Student: How does a nanobody grip a site where greasy helical surfaces lie beside charged side chains and a glycine-containing loop? The target is a Planctomycetaceae protein, or one domain of it, annotated "Signal peptide prediction".

Target: MIIQILKWIWVSPWSLVGLVIGLISCSTGGSGRRVDHTLEFQGGLACWLLERTPIGAIAITVGHVILARNQAALDFTRNHERVHVKQYEKWGPLFVPAYFLLSGIVWMRGGKAYRDNPFEVEAFAIDDPHNHRPIV

Starting nanobody: QVQLQESGGGLVQAGGSLRLSCVASGRTSSLSYTVWFRQAPGKERKFVAAITDFFPTYAESVKGRFTISRDNAKNTVHLQMNSLKPEDTAVYYCHSRDYKDDDDYWGKGTQVTVSS

Predicted structure:
């Protein structure tokens, strides 16, 4: 209990940003729930924002908060997004700056800013939602 | 065209060590990262360790025991496995991705068996 509160404080402001977006999602037609030490929200504002991402994201992690377009997207991506929660817990407030810096370096070197980002490499290696089908 | 070949597997007693190698051949200049997976009989393939241009990452079950490293001059990635346990018994696969062609490459695997 106390350790989890300290993790939330350490990862703020990102966990607070995620919470604010999630609460607004509940007020705009979505819903939310707590799963272990994370909060999950779907629909409403979260859906609207995710539809406007350049990568066509169906879910995203903001601190200890997972935001998804709908419940199916949330269920499909949960384990992948939980890897990002642990990354936030390790890096604290520096995670988001580090993520974008490393994506920028990858892009300048000719790689894919999202797919070759080391944080995404780890998340996909642990749980790739597309691995729900046979690899052929 | 890239080919990956694992080596260094074998039989070892618990507490022992093995060093796996993943050698890449062919057009290797555009490989972005290398990941080690393992698959025990009847179980799903599981992440073990990854190395990118920036830093290594490890599964919780192997942290402190396994070390991944890269030798770019030889196009080889190593997995040093220390303090081996019977639970580490599996076929170990290396995986890499070519960022220019967006292709995935897998090795054929190397068997690691840890006896108690």
């Amino acid at each position: 209990m106390i350790i989890q509160i300290l993790k939330w404080i350490w990862v703020s402001p990102w966990s607070l940003v995620g919470l604010v977006i999630g609460l607004i999602s509940c007020s705009t037609g979505g819903s939310g729930r707590r799963v272990d030490h994370t909060l999950e929200f779907q629909g409403g504002l979260a859906c609207w924002l995710l539809e406007r991402t350049p990568i066509g994201a169906i879910a995203i992690t903001v601190g200890h908060v997972i935001l998804a377009r709908n419940q199916a997207a949330l269920d499909f991506t949960r384990n992948h997004e939980r890897v990002h929660v642990k990354q936030y817990e390790k890096w604290g407030p520096l995670f988001v700056p580090a993520y974008f810096l490393l994506s920028g370096i990858v892009w300048m070197r000719g790689g894919k800013a999202y797919r070759d980002n080391p944080f995404e490499v780890e998340a996909f290696a642990i749980d790739d939602p597309h691995n729900h089908r046979p690899i052929v | 065209q890239v080919q990956l070949q694992e080596s260094g597997g074998g039989l070892v007693q618990a507490g022992g060590s093995l060093r796996l190698s993943c050698v890449a051949s062919g057009r290797t200049s555009s490989l972005s990262y290398t990941v080690w997976f393992r698959q025990a009989p009847g179980k799903e393939r599981k992440f073990v360790a990854a190395i990118t241009d920036f830093f290594p990452t490890y599964a919780e079950s192997v942290k402190g025991r396994f070390t991944i490293s890269r030798d770019n001059a030889k196009n080889t990635v190593h997995l040093q496995m220390n303090s081996l346990k019977p639970e580490d018994t599996a076929v170990y696969y290396c995986h890499s991705r070519d960022y220019k062609d967006d292709d995935d490459y897998w090795g054929k695997g190397t068997q690691v068996t840890v006896s108690s």

Tutor: It has to cover nonpolar surface without burying charges unpaired. Every structure and outcome here is computed, with no experimental check. Mutations are always in the nanobody, and the partners they touch belong to the target. Numbering is sequential along each chain, without an antibody scheme. Each mutant is compared with the reference, the best design so far.

Student: Take Thr57Ile with Tyr99Ala. Thr57 in CDR2 rests on the target's Glu122, and Tyr99 in CDR3 on Gly110 and Gly111.

Tutor: This mutant ranks higher and becomes the reference. Ile57 keeps Glu122 and adds Pro118, while Ala99 only grazes the loop. Extra nonpolar contact with proline may help, though the two mutations share the credit.

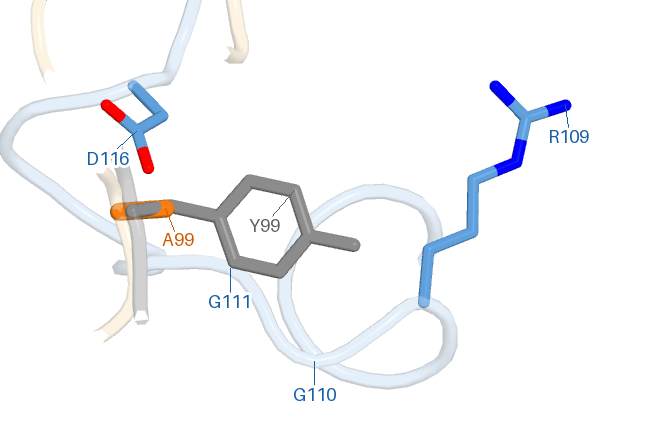
Tyr99Ala near Gly110, Gly111 and Asp116, with the old side chain gray, the new one orange and target residues blue. In every panel, a dashed line is a polar contact in that particular model; only those that persist from model to model count as bonds in the text.

Student: What about Tyr33Ser and Asp104His? Tyr33 in CDR1 lies against Asp116 and Val121; Asp104 in CDR3 has no lasting contact.

Tutor: Predicted affinity increases, so both carry forward. Ser33 retains Val121, and His104 hydrogen bonds to Asn131. In the nanobody framework, Phe37 gains Pro129, and Arg45 gains Pro129 and His130. The broader footprint may explain the result.

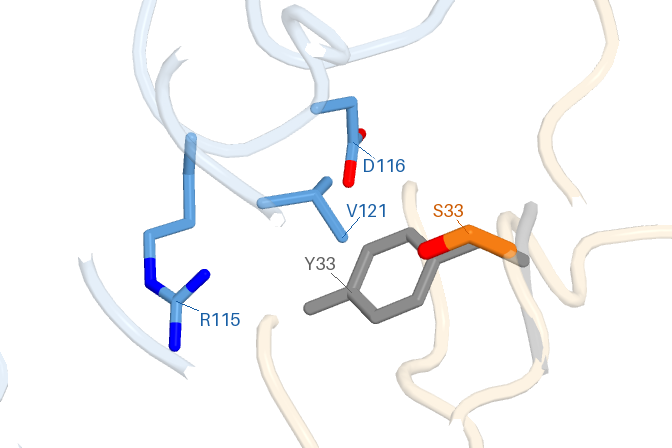
Tyr33Ser beside target Arg115, Asp116 and Val121.

Student: And Phe55Leu with His95Leu? Phe55 in CDR2 sits against Leu102, Pro118 and Phe119, while His95 in CDR3 skims Asn131.

Tutor: The pair is predicted to bind far worse, and no reliable pose emerges. Leucine may be unable to replace a broad aromatic face on that hydrophobic patch, but His95Leu could also contribute.

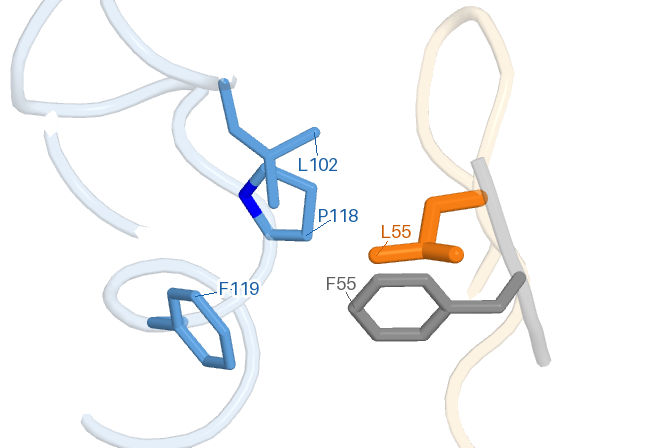
Phe55Leu with target Leu102, Pro118 and Phe119.

Student: How do Thr52Val and Arg97Lys fare? Thr52 in CDR2 touches Pro118. Arg97 in CDR3 forms a salt bridge with Asp116 and lies against the like-charged Arg115.

Tutor: They rank far lower, with the binding mode left uncertain. Lysine keeps the charge but lacks arginine's flat, hydrogen-bonding guanidinium group, and valine lacks threonine's hydroxyl. Either loss might matter.

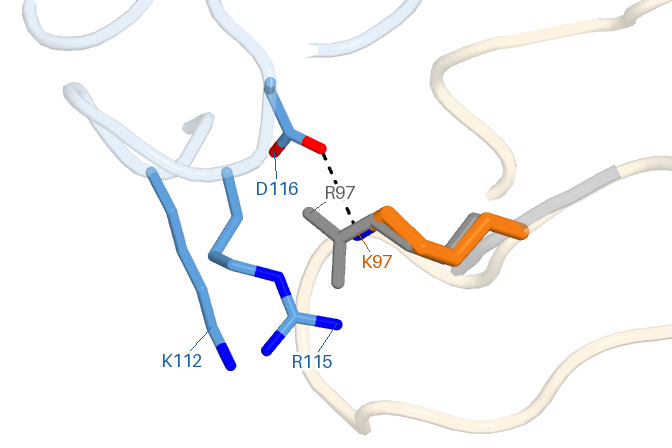
Arg97Lys near target Lys112, Arg115 and Asp116.

Student: Consider Ala99Phe with His104Asp. Ala99 brushes Gly111, Lys112 and Asp116, and His104 packs and hydrogen bonds with Asn131.

Tutor: That is a poorer predicted binder. Phe99 packs against Gly111 and Asp116, Asp104 still bonds to Asn131, and the nanobody's Asp102 meets Lys112. However, its Ser32 loses a hydrogen bond to Asp116, and Ile57 leaves Pro118. The ring may displace neighbouring contacts, although position 104 changes too.

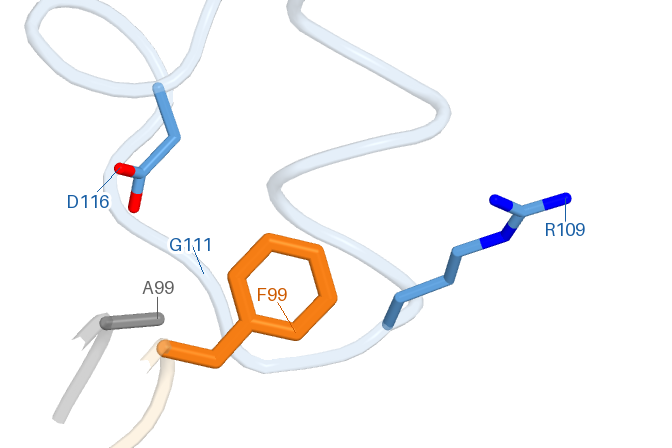
Ala99Phe beside target Arg109, Gly111 and Asp116.

Student: What happens with Val35Phe and Asp53Trp? Val35 in CDR1 hardly reaches Val121 and Ala125; Asp53 in CDR2 pairs with Arg109.

Tutor: Predicted affinity decreases. Phe35 settles on Val121 and Ala125, and Trp53 on Val106 and Arg109, but the salt bridge goes. Ser33 also loses Val121, Arg45 loses Pro129, and His104 loses its bond to Asn131. The added bulk seems to cost more than it supplies.

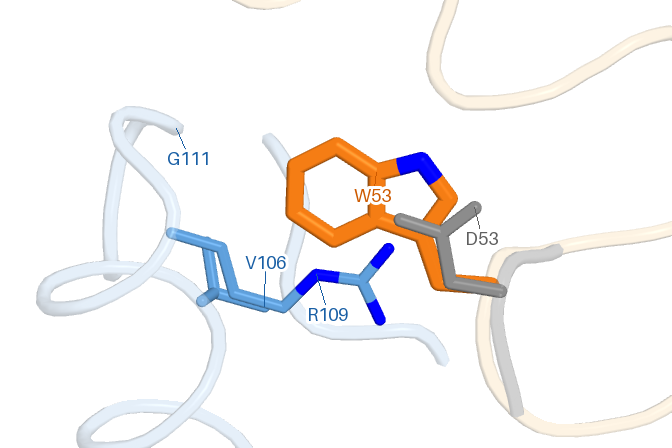
Asp53Trp with target Val106, Arg109 and Gly111.

Student: Then Phe54Val and Ala99Ser? Phe54 in CDR2 covers Leu102, Ile105, Val106 and Pro118, while Ala99 lightly touches the loop.

Tutor: Together they are predicted to impair binding. Val54 keeps only Leu102 and Pro118, and the framework loses Pro129 and His130. Ser99 hydrogen bonds to Asp116, but the nanobody's Asp53 also approaches that negative charge. Valine probably covers too little of the patch in this pose.

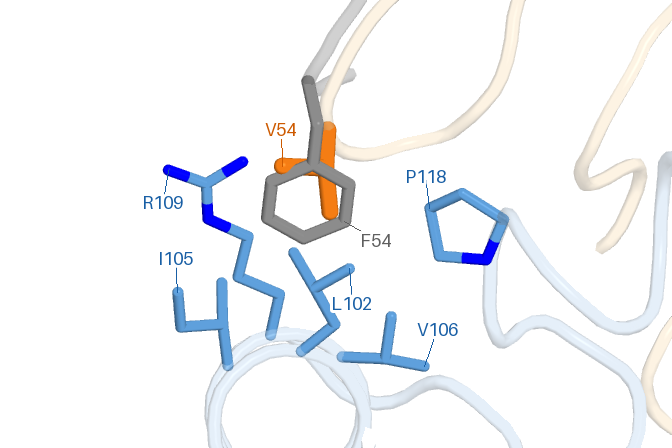
Phe54Val facing target Leu102, Ile105, Val106 and Pro118.

Student: How about Ala50Pro with Lys100Arg? Ala50 in CDR2 just reaches Val121, and Lys100 in CDR3 just reaches Lys112.

Tutor: The mutant ranks far lower and has no dependable pose. Such faint contacts don't explain that. Proline might distort the strand leading into CDR2, since it restricts the backbone and removes an amide hydrogen.

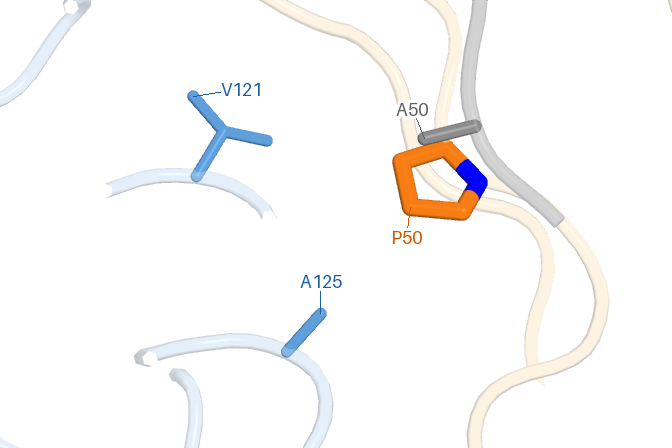
Ala50Pro near target Val121 and Ala125.

Student: Suppose we make Ala99Glu and His104Glu, changing the light loop contact and the hydrogen bond to Asn131.

Tutor: It is predicted to bind worse. Glu99 packs against Gly111 but sits near Asp116, and Glu104 merely brushes Arg115. Ser33 loses Val121, and the framework loses Pro129. Repulsion from Asp116 and the missing Asn131 bond are both plausible causes.

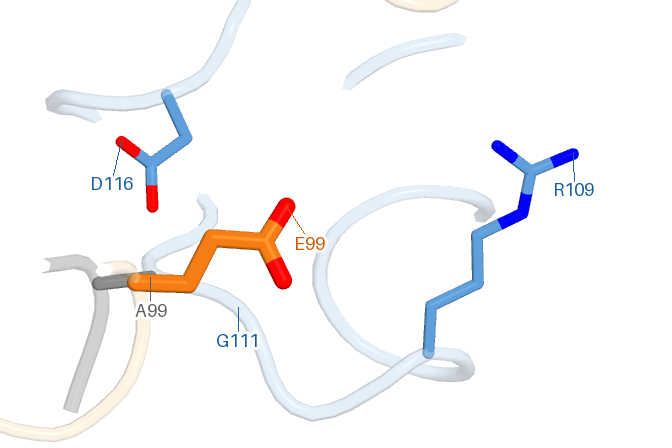
Ala99Glu beside target Arg109, Gly111 and Asp116.

Student: What of Ser33Trp with Arg97Gln? Ser33 touches Val121, and Arg97 bridges to Asp116.

Tutor: Predicted affinity decreases sharply, and no convincing complex forms. Neutral glutamine cannot make the salt bridge, which is a likely cause, though this pair alone cannot separate it from the tryptophan.

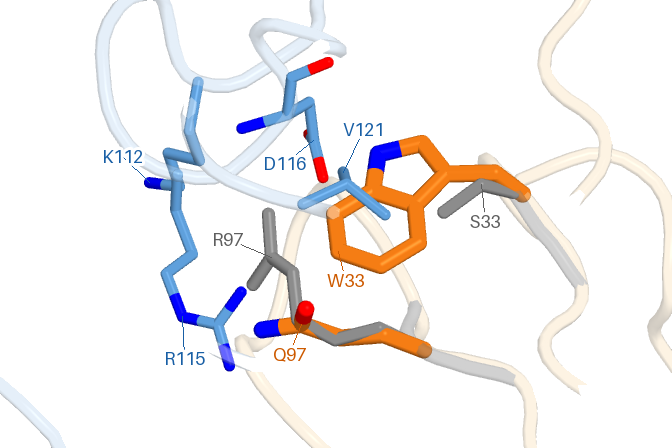
Ser33Trp and Arg97Gln, laid onto the reference pose, near target Lys112, Arg115, Asp116 and Val121.

Student: And Arg97Asn with His104Leu, at the residues that engage Asp116 and Asn131?

Tutor: This is a far poorer predicted binder. Neither new residue keeps a stable contact, and the framework comes away from Pro129 and His130. Each replacement of Arg97 accompanies a large drop, suggesting that its reach and charged group matter together.

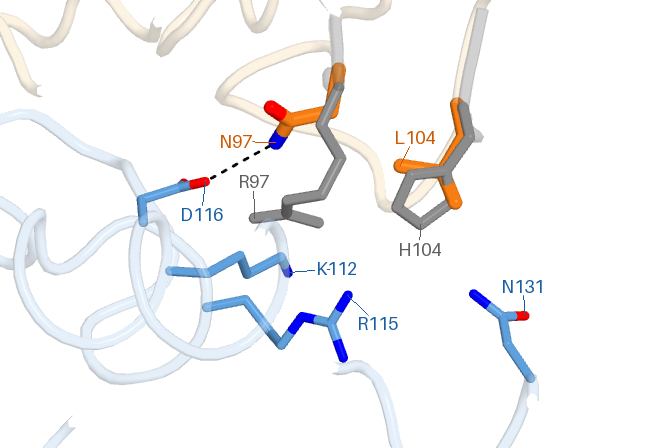
Arg97Asn and His104Leu with target Lys112, Arg115, Asp116 and Asn131.

Student: Now take Ser32Phe and Asp101Thr. Ser32 in CDR1 hydrogen bonds to Asp116, while Asp101 in CDR3 has no regular partner.

Tutor: They are predicted to improve binding, and this becomes the reference. Phe32 gives up the hydrogen bond and lies across Arg109, Gly110 and Gly111. Glycines leave backbone exposed, which can suit a flat ring. Thr101 still has no partner, so the ring is the likelier contributor, though removing a charge could act indirectly.

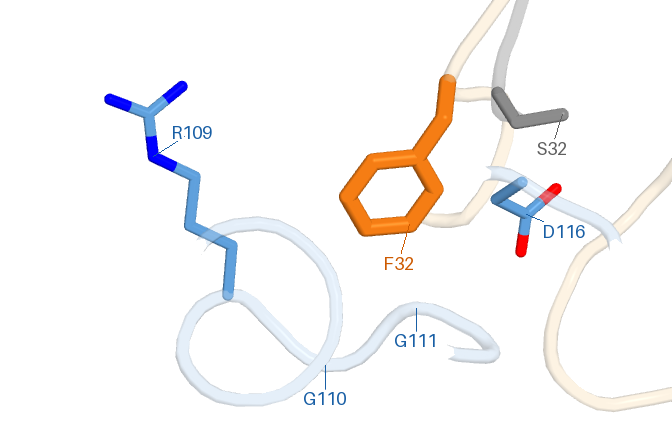
Ser32Phe with target Arg109, Gly110, Gly111 and Asp116.

Student: What do Phe54Tyr and Ile57Val do? Phe54 occupies the patch around Ile105 and Val106, and Ile57 touches Pro118 and Glu122.

Tutor: The mutant is predicted to bind much worse. Tyr54 leaves the patch and only grazes Arg109, while Val57 keeps Glu122 but loses Pro118. Burying a hydroxyl among nonpolar residues is costly, which may explain the ring's departure; the shorter valine could add to the loss.

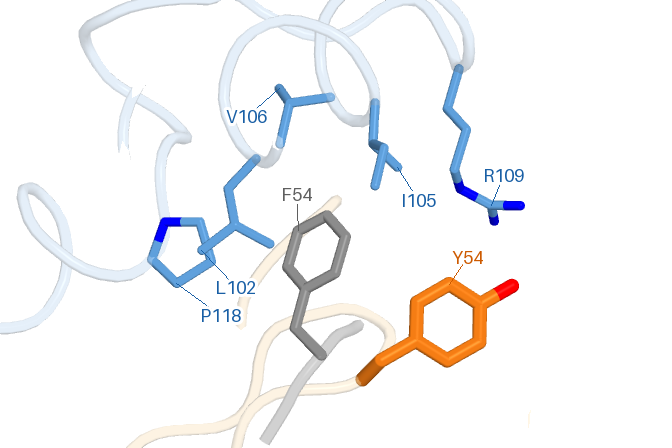
Phe54Tyr near target Leu102, Ile105, Val106, Arg109 and Pro118.

Student: How does Thr52Ala with Asp53Asn compare? The old residues supply packing on Pro118 and the salt bridge to Arg109.

Tutor: It ranks lower. Ala52 still meets Pro118, and Asn53 hydrogen bonds to Arg109, but the neighbouring Phe54 loses Leu102, Val106 and Pro118. The original pair may help position that ring.

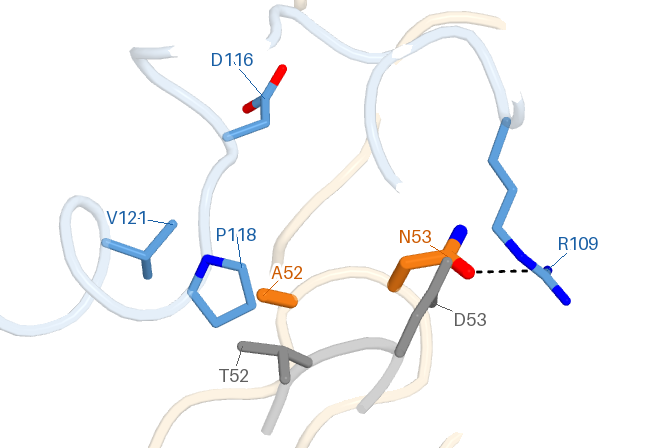
Thr52Ala and Asp53Asn with target Arg109, Asp116, Pro118 and Val121.

Student: And Asp53Gly with Phe54Thr, replacing both the Arg109 salt bridge and the ring beside it?

Tutor: Predicted affinity is about unchanged, so the reference stays. The pose shifts: Gly53 has no steady partner, Thr54 hydrogen bonds to Arg109, and Phe32 reaches Val106. Ser33 bonds to Asp116 and Thr52 to its backbone, while Ser33 leaves Val121 and Phe55 leaves Phe119. The rearrangement apparently compensates, so Asp53 and Phe54 are not required in every pose.

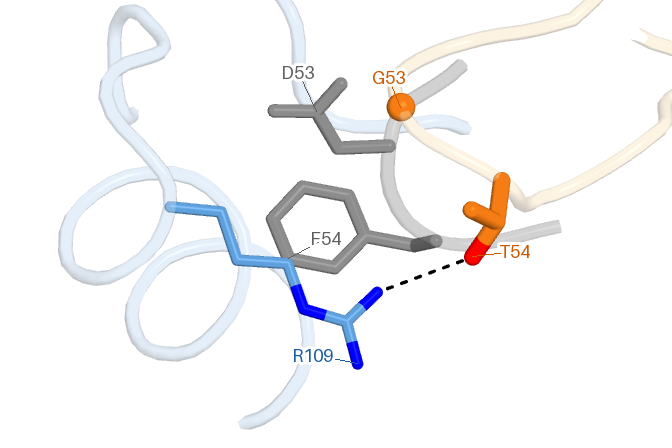
Phe54Thr and Asp53Gly near target Arg109, with the old binder laid onto the new pose.

Student: What about Thr52Ile and Phe55Thr? Thr52 meets Pro118, and Phe55 nestles among Trp91, Leu102, Pro118 and Phe119.

Tutor: They are predicted to impair binding severely, leaving no trustworthy pose. Threonine probably cannot fill the ring's place, echoing the leucine mutant. Yet both mutants with a larger or greasier residue at 52 also fall steeply, so the cause remains ambiguous.

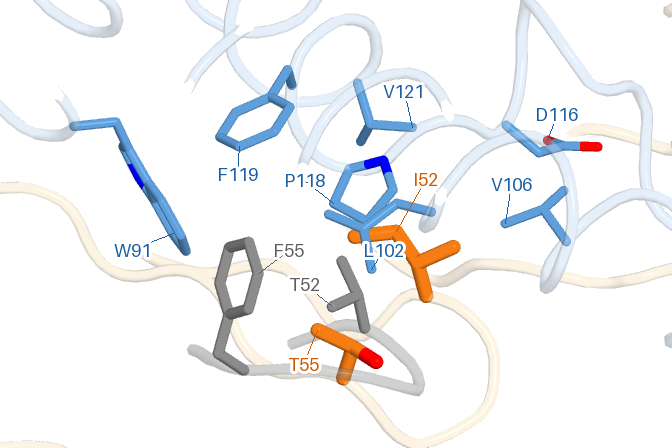
Thr52Ile and Phe55Thr among target Trp91, Leu102, Pro118 and Phe119.

Student: Consider Ser33Trp with His104Tyr. Ser33 touches Val121, and in this reference His104 only skims Arg115 and Asn131.

Tutor: It ranks about level, and the reference is kept. Trp33 hydrogen bonds to Asp116 and packs against it and Val121. Tyr104 bonds to and packs against Arg115, while Ile57 loses Pro118. Gains and losses may cancel. Since tryptophan fits here, suspicion for the earlier Ser33Trp result falls more on Arg97Gln.

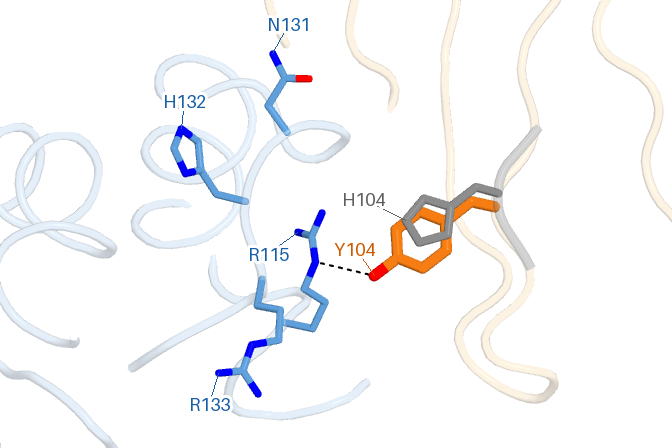
His104Tyr near target Arg115, Asn131, His132 and Arg133.

Student: Which design is best overall?

Tutor: The one carrying Ser32Phe, Tyr33Ser, Thr57Ile, Tyr99Ala, Asp101Thr and Asp104His. It ranks far higher than the start, and its interface is predicted with confidence.

Final nanobody: QVQLQESGGGLVQAGGSLRLSCVASGRTSSLFSTVWFRQAPGKERKFVAAITDFFPIYAESVKGRFTISRDNAKNTVHLQMNSLKPEDTAVYYCHSRDAKTDDHYWGKGTQVTVSS

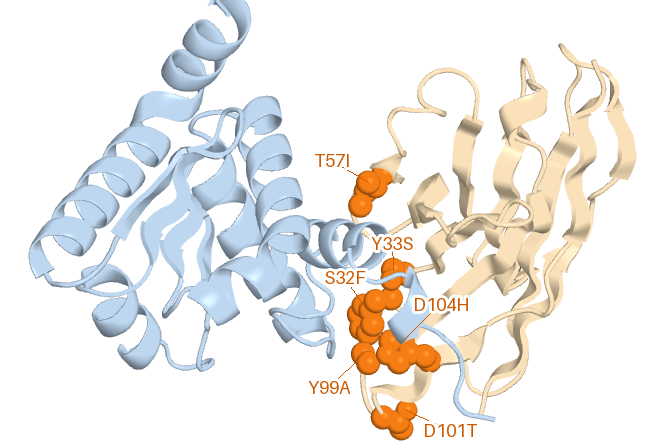
The final complex, with the target pale blue, the binder pale orange and side chains that differ from the start as orange spheres.

Student: So what does this target want from a binder?

Tutor: The predictions favor nonpolar rings flanked by paired charges. The nanobody's Phe54 and Phe55 cover the target's hydrophobic surface from Trp91 and Leu102 to Pro118 and Phe119, with Thr52 and Ile57 also on Pro118. Arg97 pairs with Asp116, Asp53 pairs with Arg109, and Phe32 lies over the glycine loop. In the framework, Phe37, Arg45 and Phe47 extend the grip across Ala125, Ile126, Pro129 and His130.

They also favor alanine at 99, while 33 accepts serine or tryptophan and 104 histidine or tyrosine, at least in the combinations seen. They disfavor replacing Arg97, shrinking Phe55, tyrosine at 54, proline at 50 and an acid at 99 beside Asp116. Changes at 53 and 54 break even only with a shifted pose. Because the mutations come in pairs, each of these preferences remains an inference.